The target is a GreA/GreB family transcription elongation factor from Gillisia.

Target sequence: MKEELYKTCESYLEEKIARISHSILDLEAALTNESKSSAGDKYETSREMINIEIHKLSSQLQQFQKLQVTLEMAKRNASRDIVRMGSLVEATNATYFICIPIGEVSLGDKKVYVIGAASPIAQALIGKSVGDTFTFNAVSGAIVSIS

Starting binder sequence: SENEEAMRRAQMFIAAFDIGGPDAEELLEEELEKVRKVRRKKGLSKKVKRMGREAERQLERLLRKARRRRRRQQ

Co-folded model of the target and the binder:
Amino acid sequence: MKEELYKTCESYLEEKIARISHSILDLEAALTNESKSSAGDKYETSREMINIEIHKLSSQLQQFQKLQVTLEMAKRNASRDIVRMGSLVEATNATYFICIPIGEVSLGDKKVYVIGAASPIAQALIGKSVGDTFTFNAVSGAIVSIS
Amino acid sequence: SENEEAMRRAQMFIAAFDIGGPDAEELLEEELEKVRKVRRKKGLSKKVKRMGREAERQLERLLRKARRRRRRQQ
Repeated sequence: MKEELYKTCESYLEEKIARISHSILDLEAALTNESKSSAGDKYETSREMINIEIHKLSSQLQQFQKLQVTLEMAKRNASRDIVRMGSLVEATNATYFICIPIGEVSLGDKKVYVIGAASPIAQALIGKSVGDTFTFNAVSGAIVSIS
Repeated sequence: SENEEAMRRAQMFIAAFDIGGPDAEELLEEELEKVRKVRRKKGLSKKVKRMGREAERQLERLLRKARRRRRRQQ
């Protein structure tokens, strides 16, 4: 299961990076074409909005690239005794994989919550062992297995 | 019920959410719209109505926080 989850996480990050990179290229091309549009304030406002979006997307791109590093580090950190970064945690309420923040992932008929260590439920799980209980707001359960 | 399960999924989303993630605002906006769509339905139980109000309130708070974090990082 963990090998499939790592491959799913890698594909997720690669897809996000590819889509953001293509969007940046499209916006850069739009700046080139805007040099032929009508003059004045409307033209400058259009260029300003495009540049703002490029900066936003570039920041997101860097963050996804950092998550690729986080994912590789998680591969080396797992423990069967306590929950930590890289752990696959089966609980009574759900299954959690603590590495990067994706959300709900389906592997066949199984649902896994792929979550970053900073999320509230990951913080409630980290440091705990099989049989321990955890709670955040309306979400609670007990740890059945760690791998 | 289907609507109660949707509200439980919203609570799990909130519990699992990393405010520092690269898609934070987009994910929050999508989840907020899902919750709002359920809340607009007729015939919801008192339990589902309460769950929906709480989920929407929490998602709106997270969205404001995510927007403030993005601004500081620029």

All structures and outcomes here were computed by a prediction model, and none was measured in an assay.

## Variant 1: positions 17 and 22

Changing the binder's F to V at position 17 and P to Y at position 22 gave a large predicted loss. In the starting design, loop residue P22 lay against target Q63, F64 and L67, with a backbone hydrogen bond to Q60, while F17 only grazed target S119 and P120. The variant could not be placed reliably. Tyrosine is bulkier than proline and frees the backbone, so it may have disturbed the loop, though valine could share the blame.

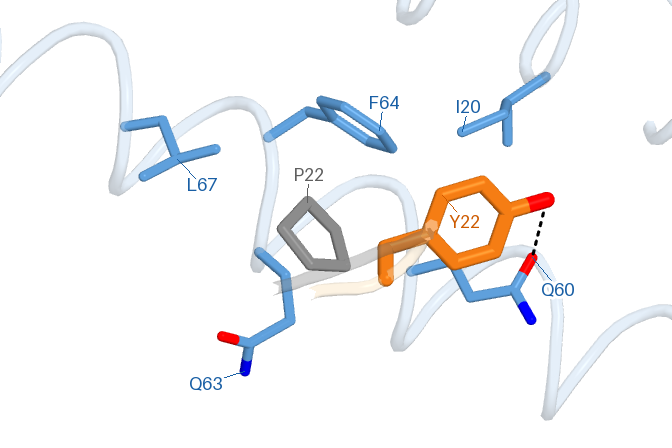
P to Y at position 22 near target Q60, Q63, F64 and L67, with the old side chain gray, the new one orange and target residues blue. Here and below, any dashes link polar atoms that lie close in one sampled model; the text goes by what most predictions agree on, which may be fewer bonds.

## Variant 2: positions 19 and 21

With I to P at position 19 and G to H at position 21, predicted affinity was higher. Neither old loop residue had offered much contact. H21 now rested against target F64 and P101 and hydrogen-bonded to target Y12 and the P101 backbone, a good use of a ring that is both flat and polar. P19 only brushed target A118, but may have stiffened the loop, and binder D18 gained contact with A118. This became the working design.

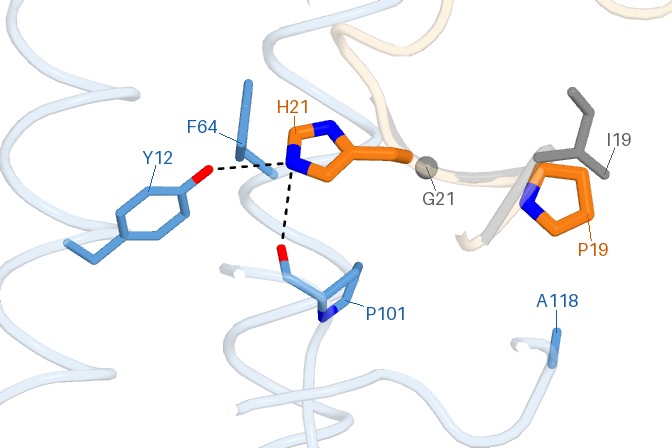
G to H at position 21 and I to P at position 19, with target Y12, F64, P101 and A118.

## Variant 3: positions 12 and 15

The pair M to I at position 12 and A to V at position 15, both in the first helix, made a far poorer predicted binder. M12 had reached target Y96, Y113 and V139, whereas the shorter isoleucine met only Y113. V15 kept the backbone hydrogen bond to target I121 and touched more residues than alanine had, but binder D18 lost target A118. Two β-branched side chains may have kept the helix from seating properly.

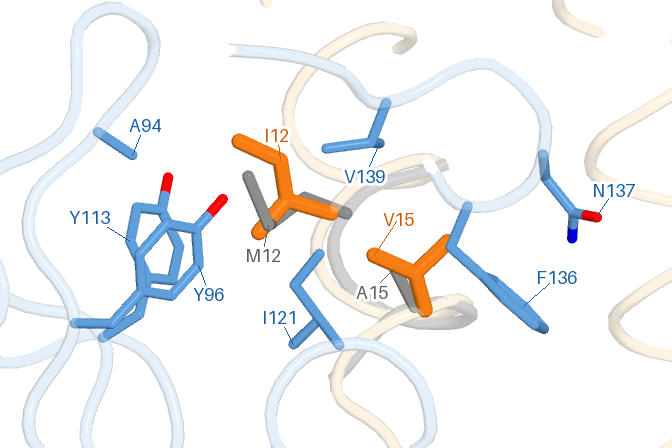
A to V at position 15 and M to I at position 12, with target Y96, Y113, I121, F136 and V139.

## Variant 4: positions 12 and 17

M to V at position 12, together with F to I at position 17, was predicted to be severely damaging. No dependable complex emerged. Valine is probably too short to span target Y96, Y113 and V139 as methionine did, although the effect of replacing F17 cannot be separated out.

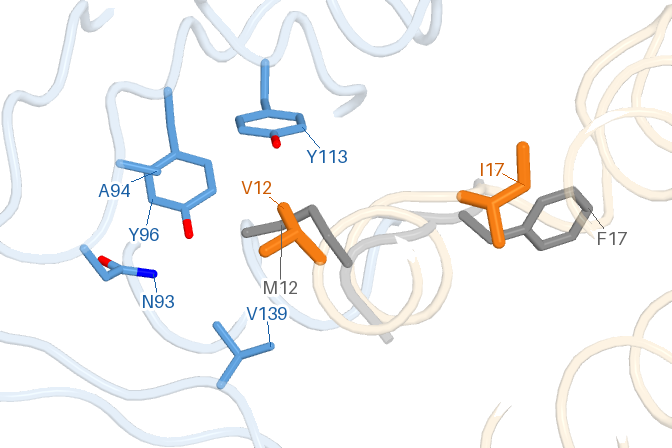
M to V at position 12 and F to I at position 17, with target Y96, Y113 and V139.

## Variant 5: positions 12 and 23

Predicted affinity was much lower after M to L at position 12 and D to W at position 23. Leucine held target Y113 and V139 but missed Y96. Tryptophan lay against target K16, Q60 and F64 and hydrogen-bonded to Q60, giving up the aspartate's salt bridge to K16. Binder H21 also lost target F64, and P22 lost its backbone bond to Q60, suggesting that the large ring displaced its neighbours.

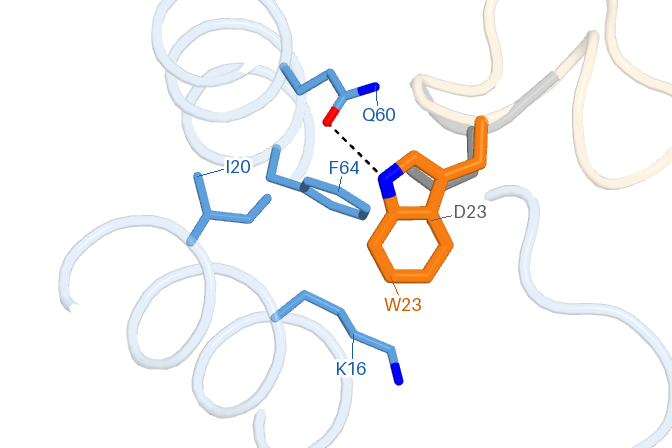
D to W at position 23, with target K16, I20, Q60 and F64.

## Variant 6: positions 22 and 23

Combining P to R at position 22 with D to I at position 23 brought a steep predicted loss. The mutations removed both the proline that fitted against target F64 and L67 and the acid that paired with target K16. The modelled position of the binder was too uncertain to tell which mattered more.

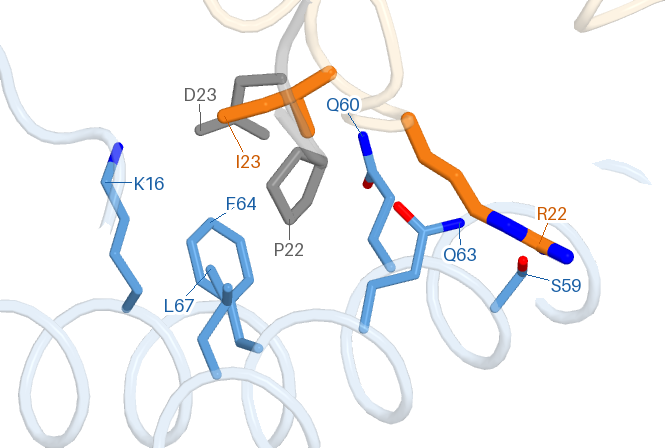
D to I at position 23 and P to R at position 22, laid onto the earlier design's pose, with target K16, Q60, Q63, F64 and L67.

## Variant 7: positions 16 and 20

A to N at position 16 and G to S at position 20 were together predicted to be advantageous. Alanine had scarcely reached target I115, and the longer asparagine made firm contact with it. S20, like the glycine, only skimmed target Q63. Binder D18 gained target G116 and P19 settled against A118, while M12 lost Y96. A closer fit of the helix end and loop may explain the gain, and both mutations entered the working design.

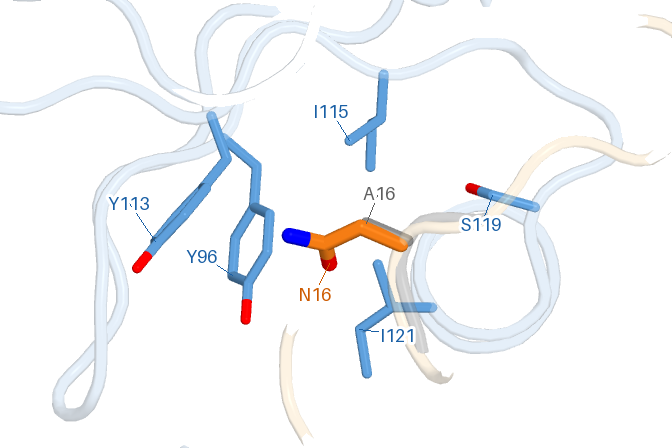
A to N at position 16, with target Y113, I115, S119 and I121.

## Variant 8: positions 17 and 23

The variant with F to R at position 17 and D to G at position 23 was a much poorer predicted binder. Arginine stayed as peripheral as phenylalanine had been. Glycine gave up the salt bridge to target K16, a hydrogen bond to Q60 and contact with F64. Binder D18, P19 and H21 each lost a contact too, as might happen if the loop became more flexible.

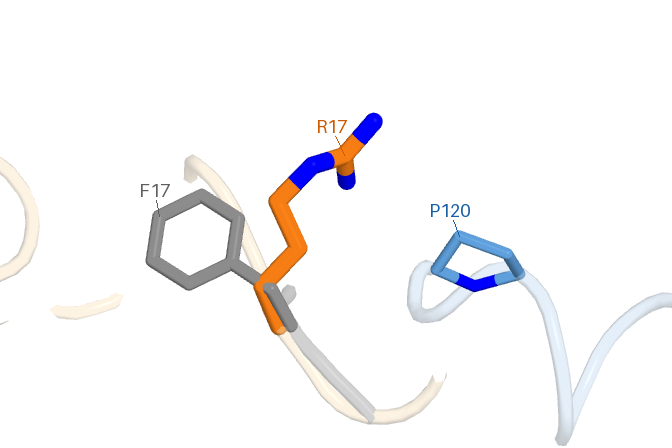
F to R at position 17, with target P120.

## Variant 9: positions 16 and 23

A predicted gain followed N to I at position 16 and D to E at position 23. Where asparagine had touched only target I115, isoleucine also reached G103 and Y113, a largely nonpolar surface that should suit it. Glutamate kept the salt bridge to target K16 and the F64 contact, and its longer chain also lay along the lysine. The hydrogen bond to target Q60 passed from binder position 23 to E26, and P22 made closer contact with Q60. The pair was carried forward into the working design.

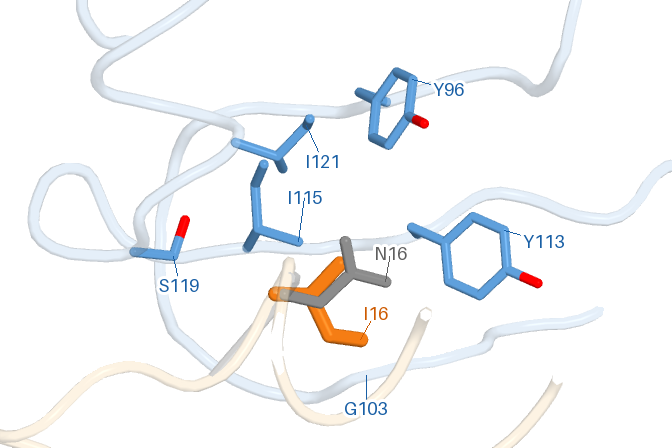
N to I at position 16, with target G103, Y113 and I115.

## Variant 10: positions 11 and 15

Q to S at position 11 with A to P at position 15 lowered predicted affinity. Serine lost the glutamine's faint contact with target A138 and V139. P15 retained the backbone bond to target I121 and the contacts with F136 and V139, but binder M12 lost V139 and P22 drew back from Q60. Proline may have distorted the helix enough to shift them.

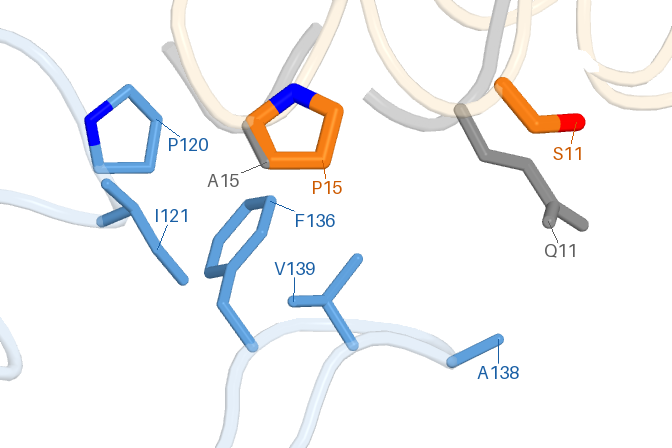
A to P at position 15 and Q to S at position 11, with target I121, F136, A138 and V139.

## Variant 11: positions 15 and 18

Introducing A to E at position 15 and D to N at position 18 was predicted to be very damaging. E15 kept alanine's contacts, but put a charge against the hydrophobic target residues F136 and V139, which is probably costly. N18 held target P101 while losing G116 and A118. Along the helix, binder M12 lost target V139 and I16 lost Y113.

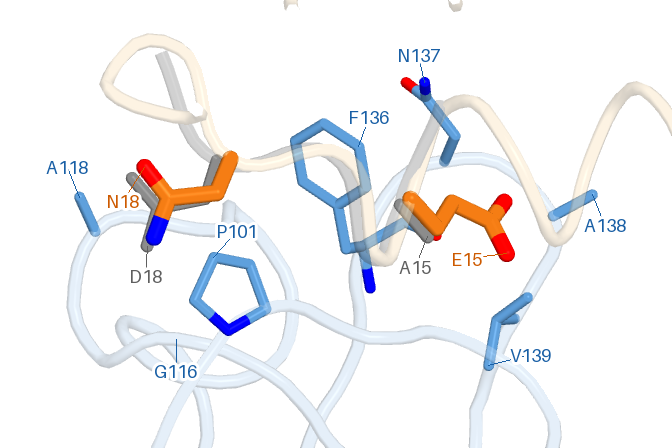
A to E at position 15 and D to N at position 18, with target P101, G116, A118, F136 and V139.

## Variant 12: positions 14 and 23

For I to E at position 14 and E to K at position 23, predicted affinity was far lower. The complex could not be modelled with confidence. Lysine would face target K16 with a like charge, plausibly turning attraction into repulsion. I14 had made only glancing contact with target P120 and F136, but a charge there may also have hurt.

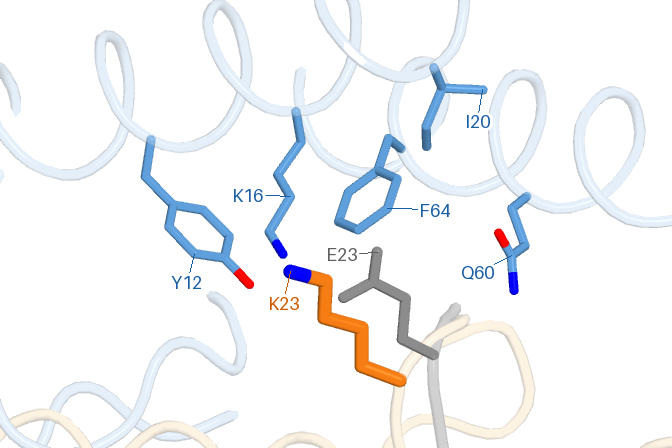
E to K at position 23, laid onto the earlier design's pose, with target K16, Q60 and F64.

## Variant 13: positions 17 and 23

F to G at position 17 plus E to L at position 23 produced a poorer predicted binder. Leucine touched target Q60 and F64 but lost K16. Binder D18 left target G116, and P22 lost its backbone bond to Q60. Position 17 remained marginal to the interface, so any cost of glycine there probably came through the shape of the loop.

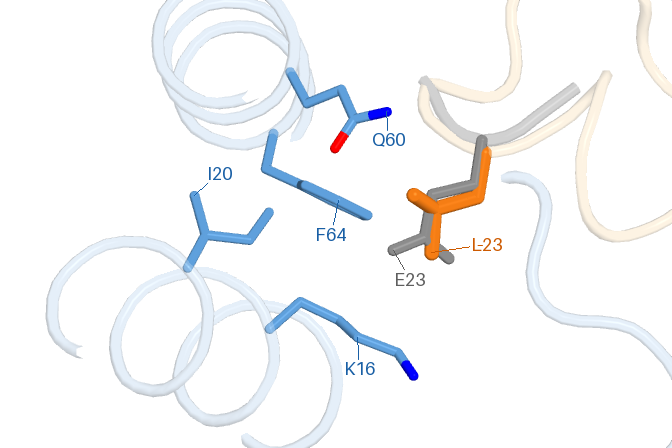
E to L at position 23, with target K16, I20, Q60 and F64.

## Variant 14: positions 23 and 58

E to L at position 23, now with Q to T at position 58, was predicted to be tolerated, with essentially no change. Leucine lay against target K16 and F64 without a salt bridge, and T58, in the third helix, lost the hydrogen bond to target N137. Neither interaction therefore seems essential. Binder D18 and P22 lost the same contacts as in variant 13, which points to the F17 mutation as the likelier cause of that loss. The working design was kept.

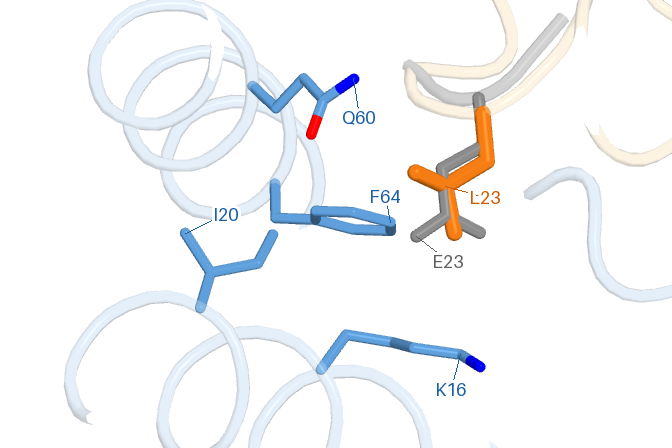
E to L at position 23, with target K16, I20, Q60 and F64.

## Variant 15: positions 15 and 22

Pairing A to P at position 15 with P to G at position 22 resulted in a predicted loss. As in variant 10, P15 kept alanine's contacts while binder M12 lost target V139. Glycine only brushed target Q60, Q63 and F64, losing L67 and the backbone bond to Q60. Binder H21 also lost its bond to the target P101 backbone, consistent with P22 holding its neighbour in place.

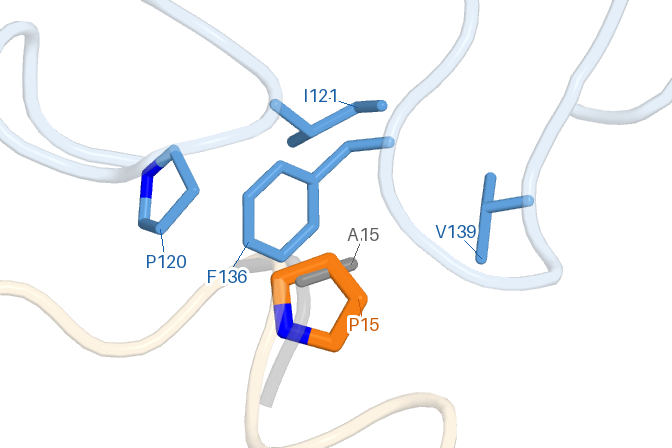
A to P at position 15, with target P120, I121, F136 and V139.

## Variant 16: positions 19 and 26

P to V at position 19 and E to K at position 26 left predicted affinity about level. V19 lost target A118, and binder D18 lost G116. In the second helix, K26 gave up the salt bridge to target K56 and the hydrogen bond to Q60. These contacts appear dispensable, perhaps because lysine can turn away into solvent. Neither mutation was retained.

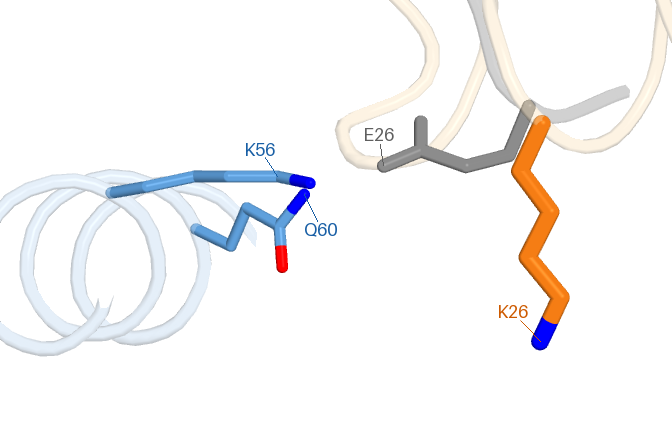
E to K at position 26, with target K56 and Q60.

## Variant 17: positions 16 and 18

I to V at position 16 with D to V at position 18 was predicted to be roughly neutral. The shorter V16 touched only target I115, while V18 kept P101, G116 and A118 and added S119. Binder P19 lost target A118, and H21 lost Y12 and F64. Nonpolar contact at position 18 may have offset these losses, but the contacts alone do not explain the result. The working design stayed as it was.

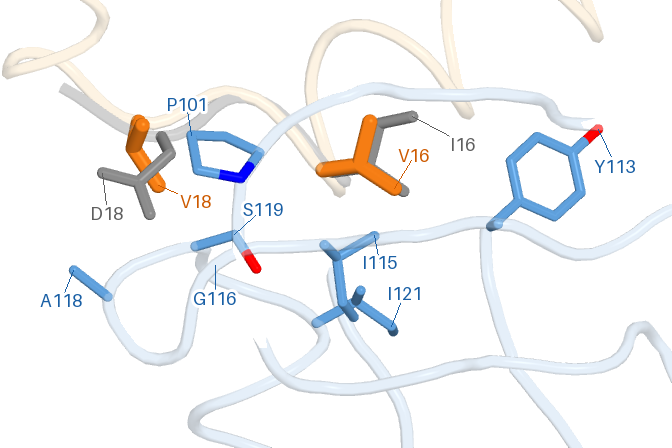
D to V at position 18 and I to V at position 16, with target P101, Y113, I115, G116, A118 and S119.

## The final design

Variant 9 was the best overall, a far better predicted binder than the start, with a confidently modelled interface. It differs from the start by I16, P19, S20, H21 and E23.

Final binder sequence: SENEEAMRRAQMFIAIFDPSHPEAEELLEEELEKVRKVRRKKGLSKKVKRMGREAERQLERLLRKARRRRRRQQ

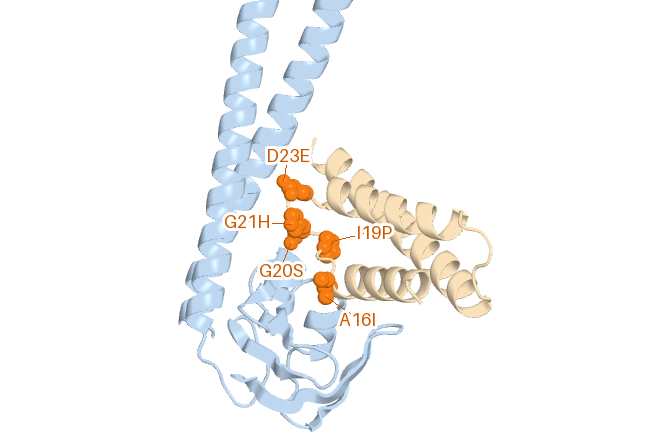
The whole final complex, with the target pale blue, the binder pale orange and the side chains that differ from the start as orange spheres.

## What the target wants

The predictions favor a binder whose first helix and following loop carry the interface, although mutations always came in pairs, so individual preferences are inferred. On the helix, they favor long, unbranched M12 against target Y113 and V139, and small A15 against F136 and V139, with its backbone bonded to I121. Position 16 appears to want more reach than alanine toward target I115, with isoleucine also covering G103 and Y113.

In the loop, they favor H21 between target F64 and P101, and rigid P22 against Q60, Q63, F64 and L67. Position 23 suits a medium-length side chain along target K16 and F64, either glutamate or leucine. Position 18 accepted aspartate or valine against target P101, G116 and A118, and positions 19, 26 and 58 seem permissive.

The predictions argue against branched residues at position 12, anything larger than alanine at 15, replacing P22, and a very bulky, absent or positively charged side chain at 23. They also favor keeping F17, since every variant that replaced it was a poorer predicted binder, despite its slight contact with the target.